# Antibody Fv design against a DUF2147 domain-containing protein

Target, a DUF2147 domain-containing protein from Alphaproteobacteria (possibly a single domain of it): MMTIFRKTILGVAAIAMTGMGASTAAFADNADEVLGTWLRPNFGWHIEFAMCKDDPSKMCGEVISGEGTDKTTGGPVVGVKMLFNMHKSDDGSKWIGKMYDPKGGGTYYGKVKLLEDGRTKMSGCMMKVACKSEKWTRVVAD

Starting Fv: VH: QVQLVQSGAEVKKPGASVKVSCKAFGYNITHSIIHWVRQAPGQGLEWVGWIVFLWGSTNYAQKFQGRVTMTRDTSISTAYMELSRLRSDDTAVYYCARTIQDIPGMDIWGQGTMVTVSS VL: DIQMTQSPSSVSASVGDRVTIACRASESIGSDLNWYQQRPGKAPQLLIYAASTLQSGVPSRFSGSGSGTDFTLTINSLQPEDFATYYCQQSYRPPLTFGGGTKLEIK

The two are predicted to dock like this:
Amino acid sequence: MMTIFRKTILGVAAIAMTGMGASTAAFADNADEVLGTWLRPNFGWHIEFAMCKDDPSKMCGEVISGEGTDKTTGGPVVGVKMLFNMHKSDDGSKWIGKMYDPKGGGTYYGKVKLLEDGRTKMSGCMMKVACKSEKWTRVVAD
Amino acid sequence: QVQLVQSGAEVKKPGASVKVSCKAFGYNITHSIIHWVRQAPGQGLEWVGWIVFLWGSTNYAQKFQGRVTMTRDTSISTAYMELSRLRSDDTAVYYCARTIQDIPGMDIWGQGTMVTVSS
Amino acid sequence: DIQMTQSPSSVSASVGDRVTIACRASESIGSDLNWYQQRPGKAPQLLIYAASTLQSGVPSRFSGSGSGTDFTLTINSLQPEDFATYYCQQSYRPPLTFGGGTKLEIK
Repeated sequence: MMTIFRKTILGVAAIAMTGMGASTAAFADNADEVLGTWLRPNFGWHIEFAMCKDDPSKMCGEVISGEGTDKTTGGPVVGVKMLFNMHKSDDGSKWIGKMYDPKGGGTYYGKVKLLEDGRTKMSGCMMKVACKSEKWTRVVAD
Repeated sequence: QVQLVQSGAEVKKPGASVKVSCKAFGYNITHSIIHWVRQAPGQGLEWVGWIVFLWGSTNYAQKFQGRVTMTRDTSISTAYMELSRLRSDDTAVYYCARTIQDIPGMDIWGQGTMVTVSS
Repeated sequence: DIQMTQSPSSVSASVGDRVTIACRASESIGSDLNWYQQRPGKAPQLLIYAASTLQSGVPSRFSGSGSGTDFTLTINSLQPEDFATYYCQQSYRPPLTFGGGTKLEIK
């Protein structure tokens, strides 16, 4: 499913490299592998993870498709920001920052980590230790 | 005017159960953790456990495992603590207290509920 | 379980004094330590969270410091209303645990 996006160097995969280099202007870091579009399976939402427009060193996440309403505003869930100015952990393995869940309307201490099976683990915590997690699957861009 | 209001004092015999309520006013309880903390007469504070109001998930101190149940009713913004098989050393004031996002402490406390266990 | 040890268990001081209360965790808790004030007959009130952040409405004469295992609450220029019992509490991991308390008495 995802090998196609991981290679711009044939015979070679690396995230974006080399003569084509599209994502080579980006960071060569394991945490950057979470960029792209993800399915939240329980609700059918697609959420896009990208660098923040107002701070390209941070990661943001926004609902780009799906049905339902934002608990806080009562409006459509599409366009709701879920990840805010996430920064990389010191070991580069995950993103940490503010996370909003429009289903329940809550804001959490958020962690986003790429799993070995290619899913992301999305964790929202209260008091850093009262956590709930979901696993989201990558959506292949058309 | 954010407040937590608890049910009234209770007198129980050993072996009975007690259920204390904690109702929230002036804020949306949904995104809070509700702790239960007790204080025996003349003694310090002892954490009993918590319930995450939105999820209903709980965490109990080991000494209360098997005797305490924490629940909530989302329709009336109320959390509950039930303690069973009461004994005299359960005599204490029982407080509920909240934690909200960005303040990782118990920033609002209920007035306390005195539970007296005597034969 | 993380044990929290407060010292002293009681202290007598005069209005205007500087008072320092110590709290020690049995293992490192980073900065995940809170301080509470409990006046006689009242519920506890949050003074300081995250080791050093004053809760809204708490006078600036209160301050907290420390990280890891050793923490301090300081009251600069003690006032009559500061006569209370003070508790530290770790929020690093459950079970959440309190120190034994420090009773502050006015001479």

Binder residues are marked HC (heavy chain) or LC (light chain), and unmarked residues belong to the target. Numbering is sequential along each chain.

The site spanned two stretches of strand and loop, around G104 to Y109 and G124 to K132. In the starting design, HC H31 hydrogen-bonded to the G104 backbone and lay against G105 and G106. HC I33, HC H35 and HC T99 gathered around M127, with HC I33 also reaching M126. HC W50 covered V129 and A130, HC W55 met Y108, C131 and K132, and LC D32 formed a salt bridge with K128.

All structures and binding effects were computed from modelled interfaces, and none was measured. Each mutant was built on and compared with the reference, the best design up to that point.

Mutant 1. When HC W55L was made, binding was predicted to be far poorer. The CDR-H2 tryptophan had rested against Y108, C131 and K132. The leucine mutant could not be placed reliably on the target, so its contacts were unknown, but leucine was probably too small to replace the broad indole ring.

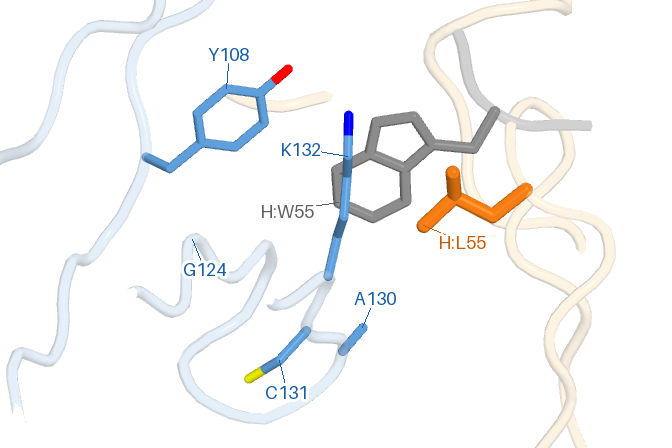
HC W55L beside target Y108, C131 and K132, with the old side chain in gray, the new one in orange and target residues in blue. Dashes in these pictures mark polar contacts in a single prediction; the description keeps to bonds found in a majority of the models.

Mutant 2. With HC Q101F, predicted affinity rose. The CDR-H3 glutamine had only brushed T107, Y108, Y109, C125 and M126. Phenylalanine settled against K98, T107, Y108 and Y109, and LC L96 gained contact with M127. A flat, nonpolar ring probably suited this tyrosine-bearing strand better than a flexible amide. This mutant became the reference.

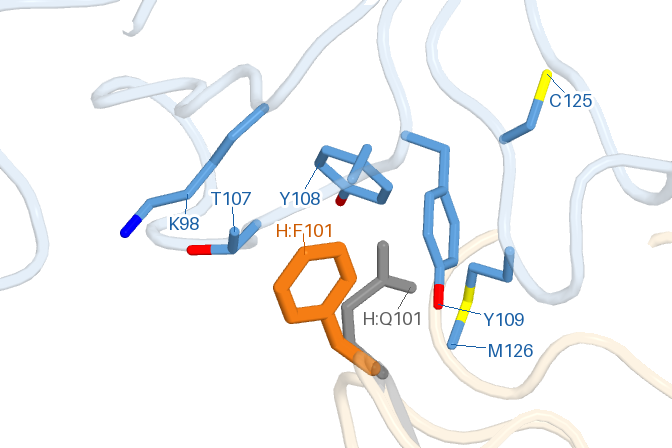
HC Q101F with target K98, T107, Y108 and Y109.

Mutant 3. For LC I29V, predicted binding showed no clear movement. Neither isoleucine nor valine at this CDR-L1 position kept a contact with the target, so the missing methyl group probably mattered little. The mutation was not kept.

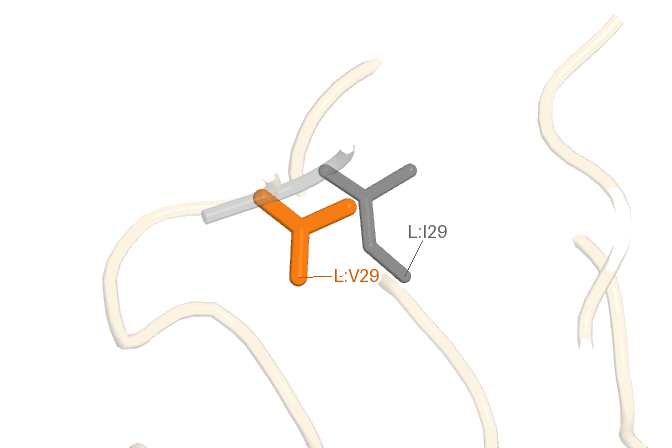
LC I29V, with no target residue near enough to be drawn.

Mutant 4. The binder was modified by HC D102W, and its predicted affinity fell. The CDR-H3 aspartate had grazed Y109, and tryptophan only grazed T107. The mutation removed a charge and added a large ring that found no substantial packing. The reference was unchanged.

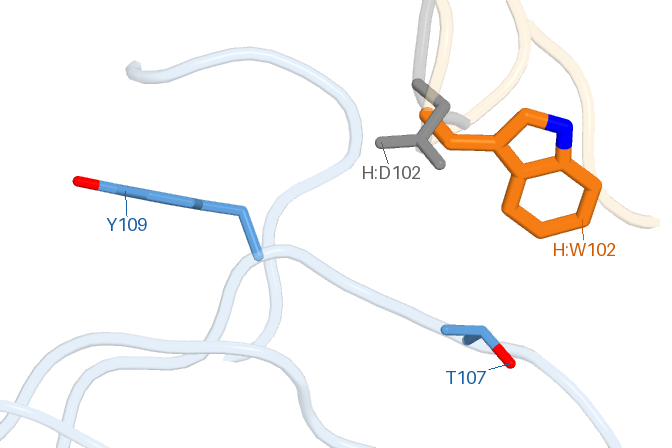
HC D102W with target T107 and Y109.

Mutant 5. When HC D102S was made, binding was expected to be poorer. Serine lost the faint contact with Y109, while HC F101 parted from K98 and LC L96 from M127. Since both a large and a small replacement fared worse, the aspartate may have helped to shape CDR-H3 through its charge or hydrogen bonding. It was retained.

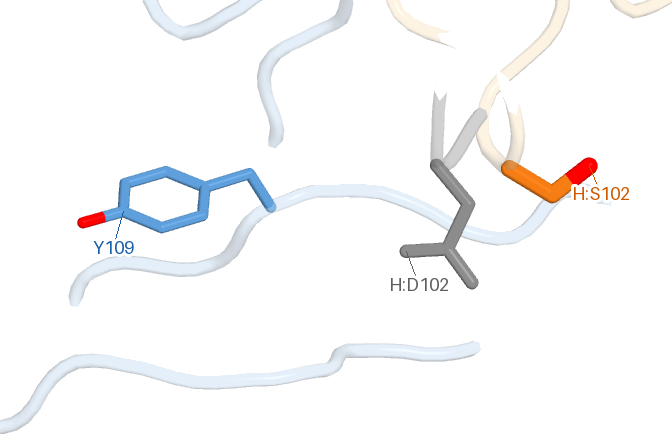
HC D102S with target Y109.

Mutant 6. With HC I103Y, modelled affinity fell. Neither side chain engaged the target consistently, so the contacts did not explain the result. The reference kept isoleucine at this CDR-H3 position.

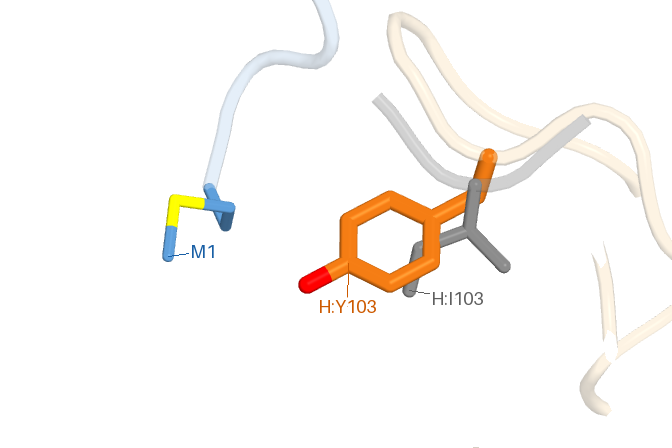
HC I103Y with target M1, showing the old binder superimposed on the new pose.

Mutant 7. For HC I33A, the predicted direction of binding was downward. The CDR-H1 isoleucine had touched both M126 and M127, whereas alanine reached only M127. HC V52 picked up M126, but LC L96 lost M127. Alanine was probably too short to fill the nonpolar space beside the two methionines, and it was dropped.

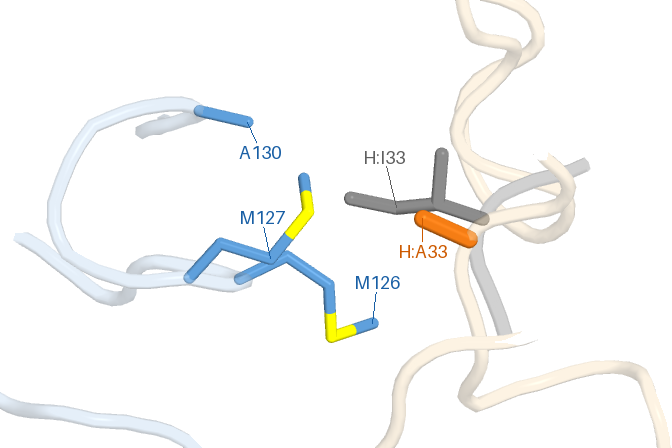
HC I33A with target M126, M127 and A130.

Mutant 8. The binder was altered by LC S91T, and its computed affinity rose. The CDR-L3 serine had scarcely reached M127, while threonine packed against it. The added methyl group probably helped to enclose the methionine without giving up the hydroxyl. LC S91T joined HC Q101F in the reference.

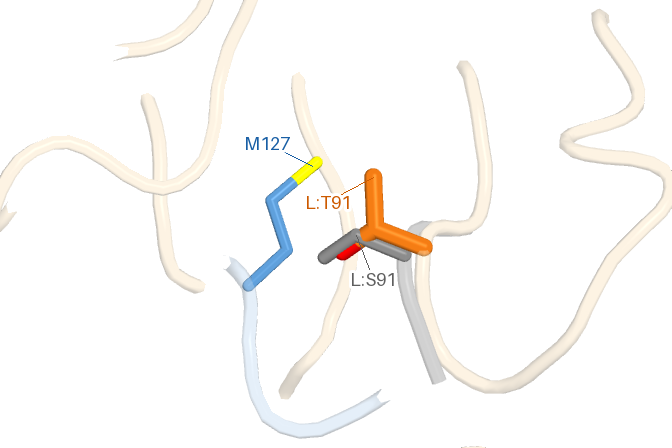
LC S91T with target M127.

Mutant 9. When HC W55M was made, predicted binding was much weaker. Methionine kept the contact with K132 but gave up Y108 and C131, and a contact between LC P94 and V129 also disappeared. Together with the leucine mutant, this suggested that hydrophobicity alone was insufficient and that a wide ring was needed to bridge the two strands. Tryptophan stayed.

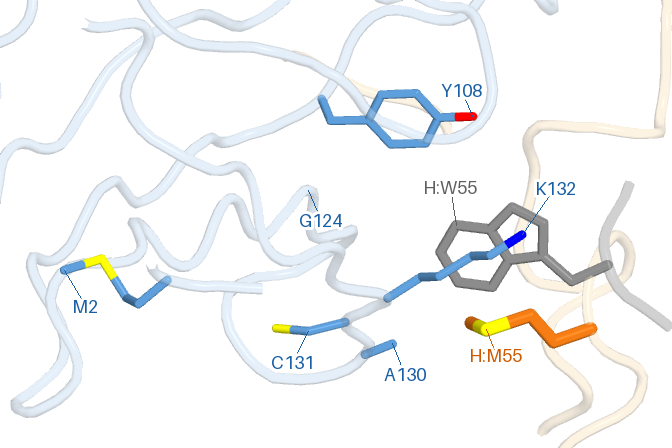
HC W55M with target Y108, C131 and K132.

Mutant 10. With HC L54I, predicted affinity increased. Both leucine and isoleucine only skimmed Y108, so the contacts did not account for the gain. Branching closer to the backbone may have steadied CDR-H2 next to HC W55. The mutation was carried into the reference.

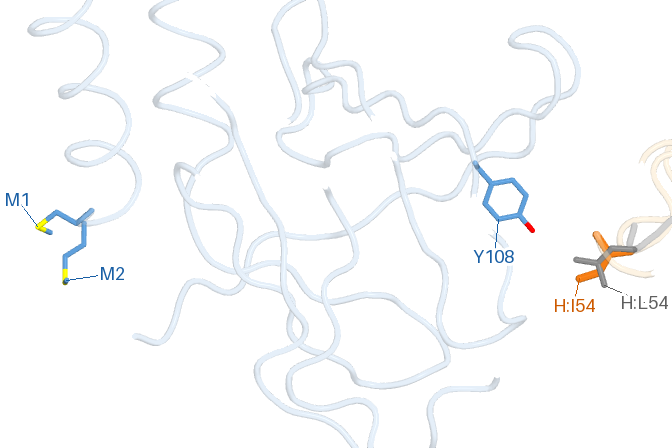
HC L54I with target M1, M2 and Y108.

Mutant 11. For LC S31N, computed binding moved neither clearly up nor down. The CDR-L1 serine had made no lasting contact, and asparagine came just within reach of K128. HC F101 also regained K98, a contact that had lapsed in the reference. Neither addition seemed to count for much, and the mutation was left out.

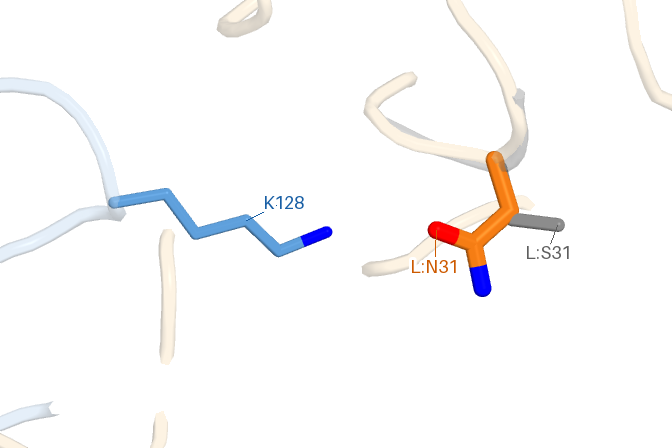
LC S31N with target K128.

Mutant 12. The binder was modified by HC G105V, and its predicted affinity fell sharply. The CDR-H3 glycine had lightly touched M127, whereas valine held no target contact. HC P104 gained M127, but LC L96 lost it, HC H31 lost target G105, and the salt bridge between LC D32 and K128 broke. These scattered losses suggested that valine's bulk or restricted backbone reshaped the loop and disturbed the fit of both chains. Glycine was retained.

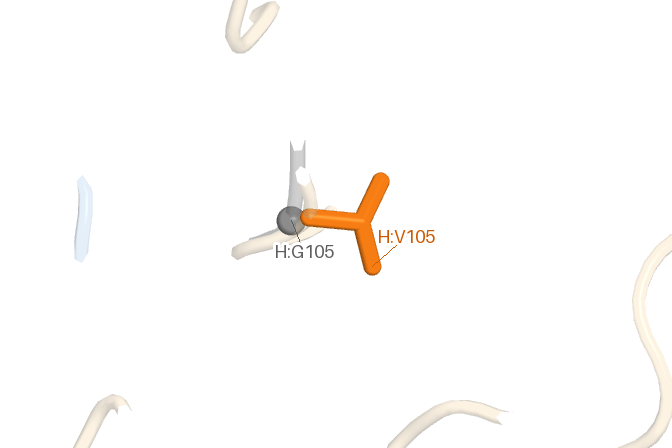
HC G105V, with no target residue near enough to be drawn.

Mutant 13. When HC H31Q was made, binding was predicted to be poorer. The CDR-H1 histidine had hydrogen-bonded to the G104 backbone and rested on target G105 and G106. Glutamine lost that bond and only brushed those two glycines and M126, while HC H35 lost M127. Glycines leave the backbone exposed, which probably favored a flat ring able to hydrogen-bond. The reference was unchanged.

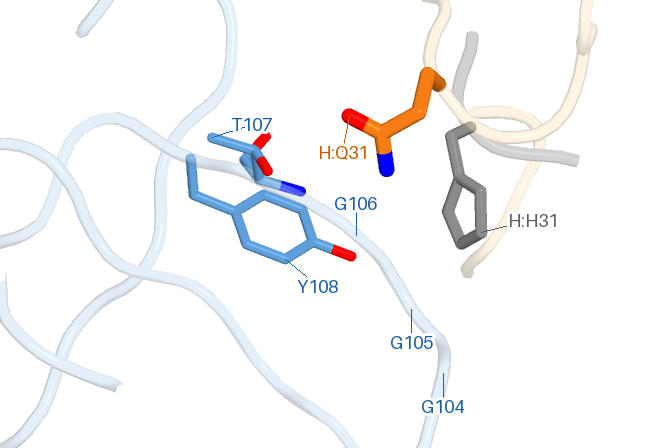
HC H31Q with target G104, G105 and G106.

Mutant 14. With HC T99D, modelled affinity dropped. Both residues at this CDR-H3 position lay against M127, so the difference was probably chemical. Aspartate placed a charge, which is costly to strip of water, beside a nonpolar side chain. Threonine stayed.

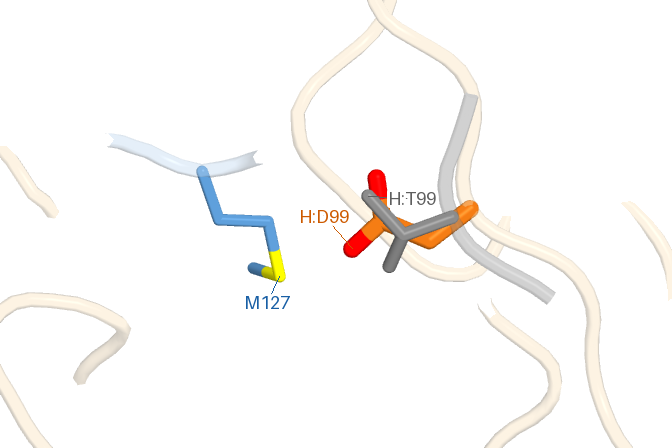
HC T99D with target M127.

Mutant 15. For HC I33V, predicted binding stayed about level. Valine preserved isoleucine's contacts with both M126 and M127, as alanine had not, which suggested that a slightly shorter branched side chain was enough. The reference kept isoleucine.

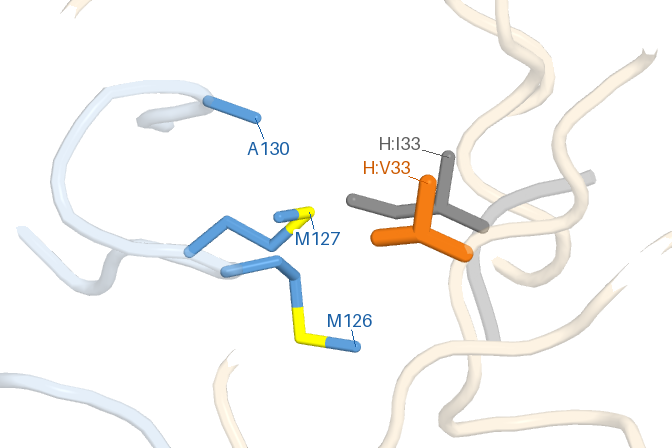
HC I33V with target M126, M127 and A130.

The best design was mutant 10, which carried HC L54I, HC Q101F and LC S91T. It was predicted to bind far better than the starting Fv, and its interface was modelled with moderate confidence.

Final Fv: VH: QVQLVQSGAEVKKPGASVKVSCKAFGYNITHSIIHWVRQAPGQGLEWVGWIVFIWGSTNYAQKFQGRVTMTRDTSISTAYMELSRLRSDDTAVYYCARTIFDIPGMDIWGQGTMVTVSS VL: DIQMTQSPSSVSASVGDRVTIACRASESIGSDLNWYQQRPGKAPQLLIYAASTLQSGVPSRFSGSGSGTDFTLTINSLQPEDFATYYCQQTYRPPLTFGGGTKLEIK

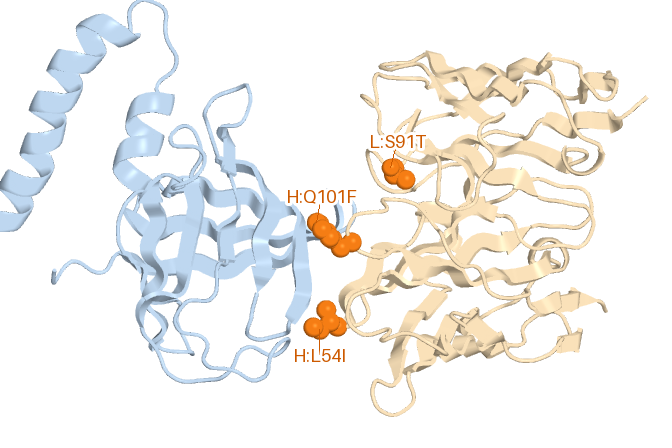
The final complex, with the target in pale blue, the binder in pale orange and the side chains changed from the start as orange spheres.

For this target, the predictions favored close, uncharged packing around M127, supplied by HC I33, HC H35, HC T99, LC T91 and LC L96. HC position 33 suited isoleucine or valine, either of which also reached M126, and LC position 91 preferred threonine to serine. Along the strands the predictions favored rings: HC W55 across Y108, C131 and K132, HC F101 on T107 to Y109, and HC H31 on the glycine stretch. HC W50 and LC P94 on V129, and the LC D32 salt bridge to K128, completed the interface but were not varied.

Within the loops, the predictions preferred HC I54, HC D102, HC I103 and HC G105, although these made little or no contact. The changes most strongly disfavored were aliphatic replacements for HC W55 and valine in place of HC G105. The predictions also argued against a negative charge beside M127, alanine at HC position 33, glutamine at HC position 31, and aromatic rings at CDR-H3 positions where they found no surface to rest on.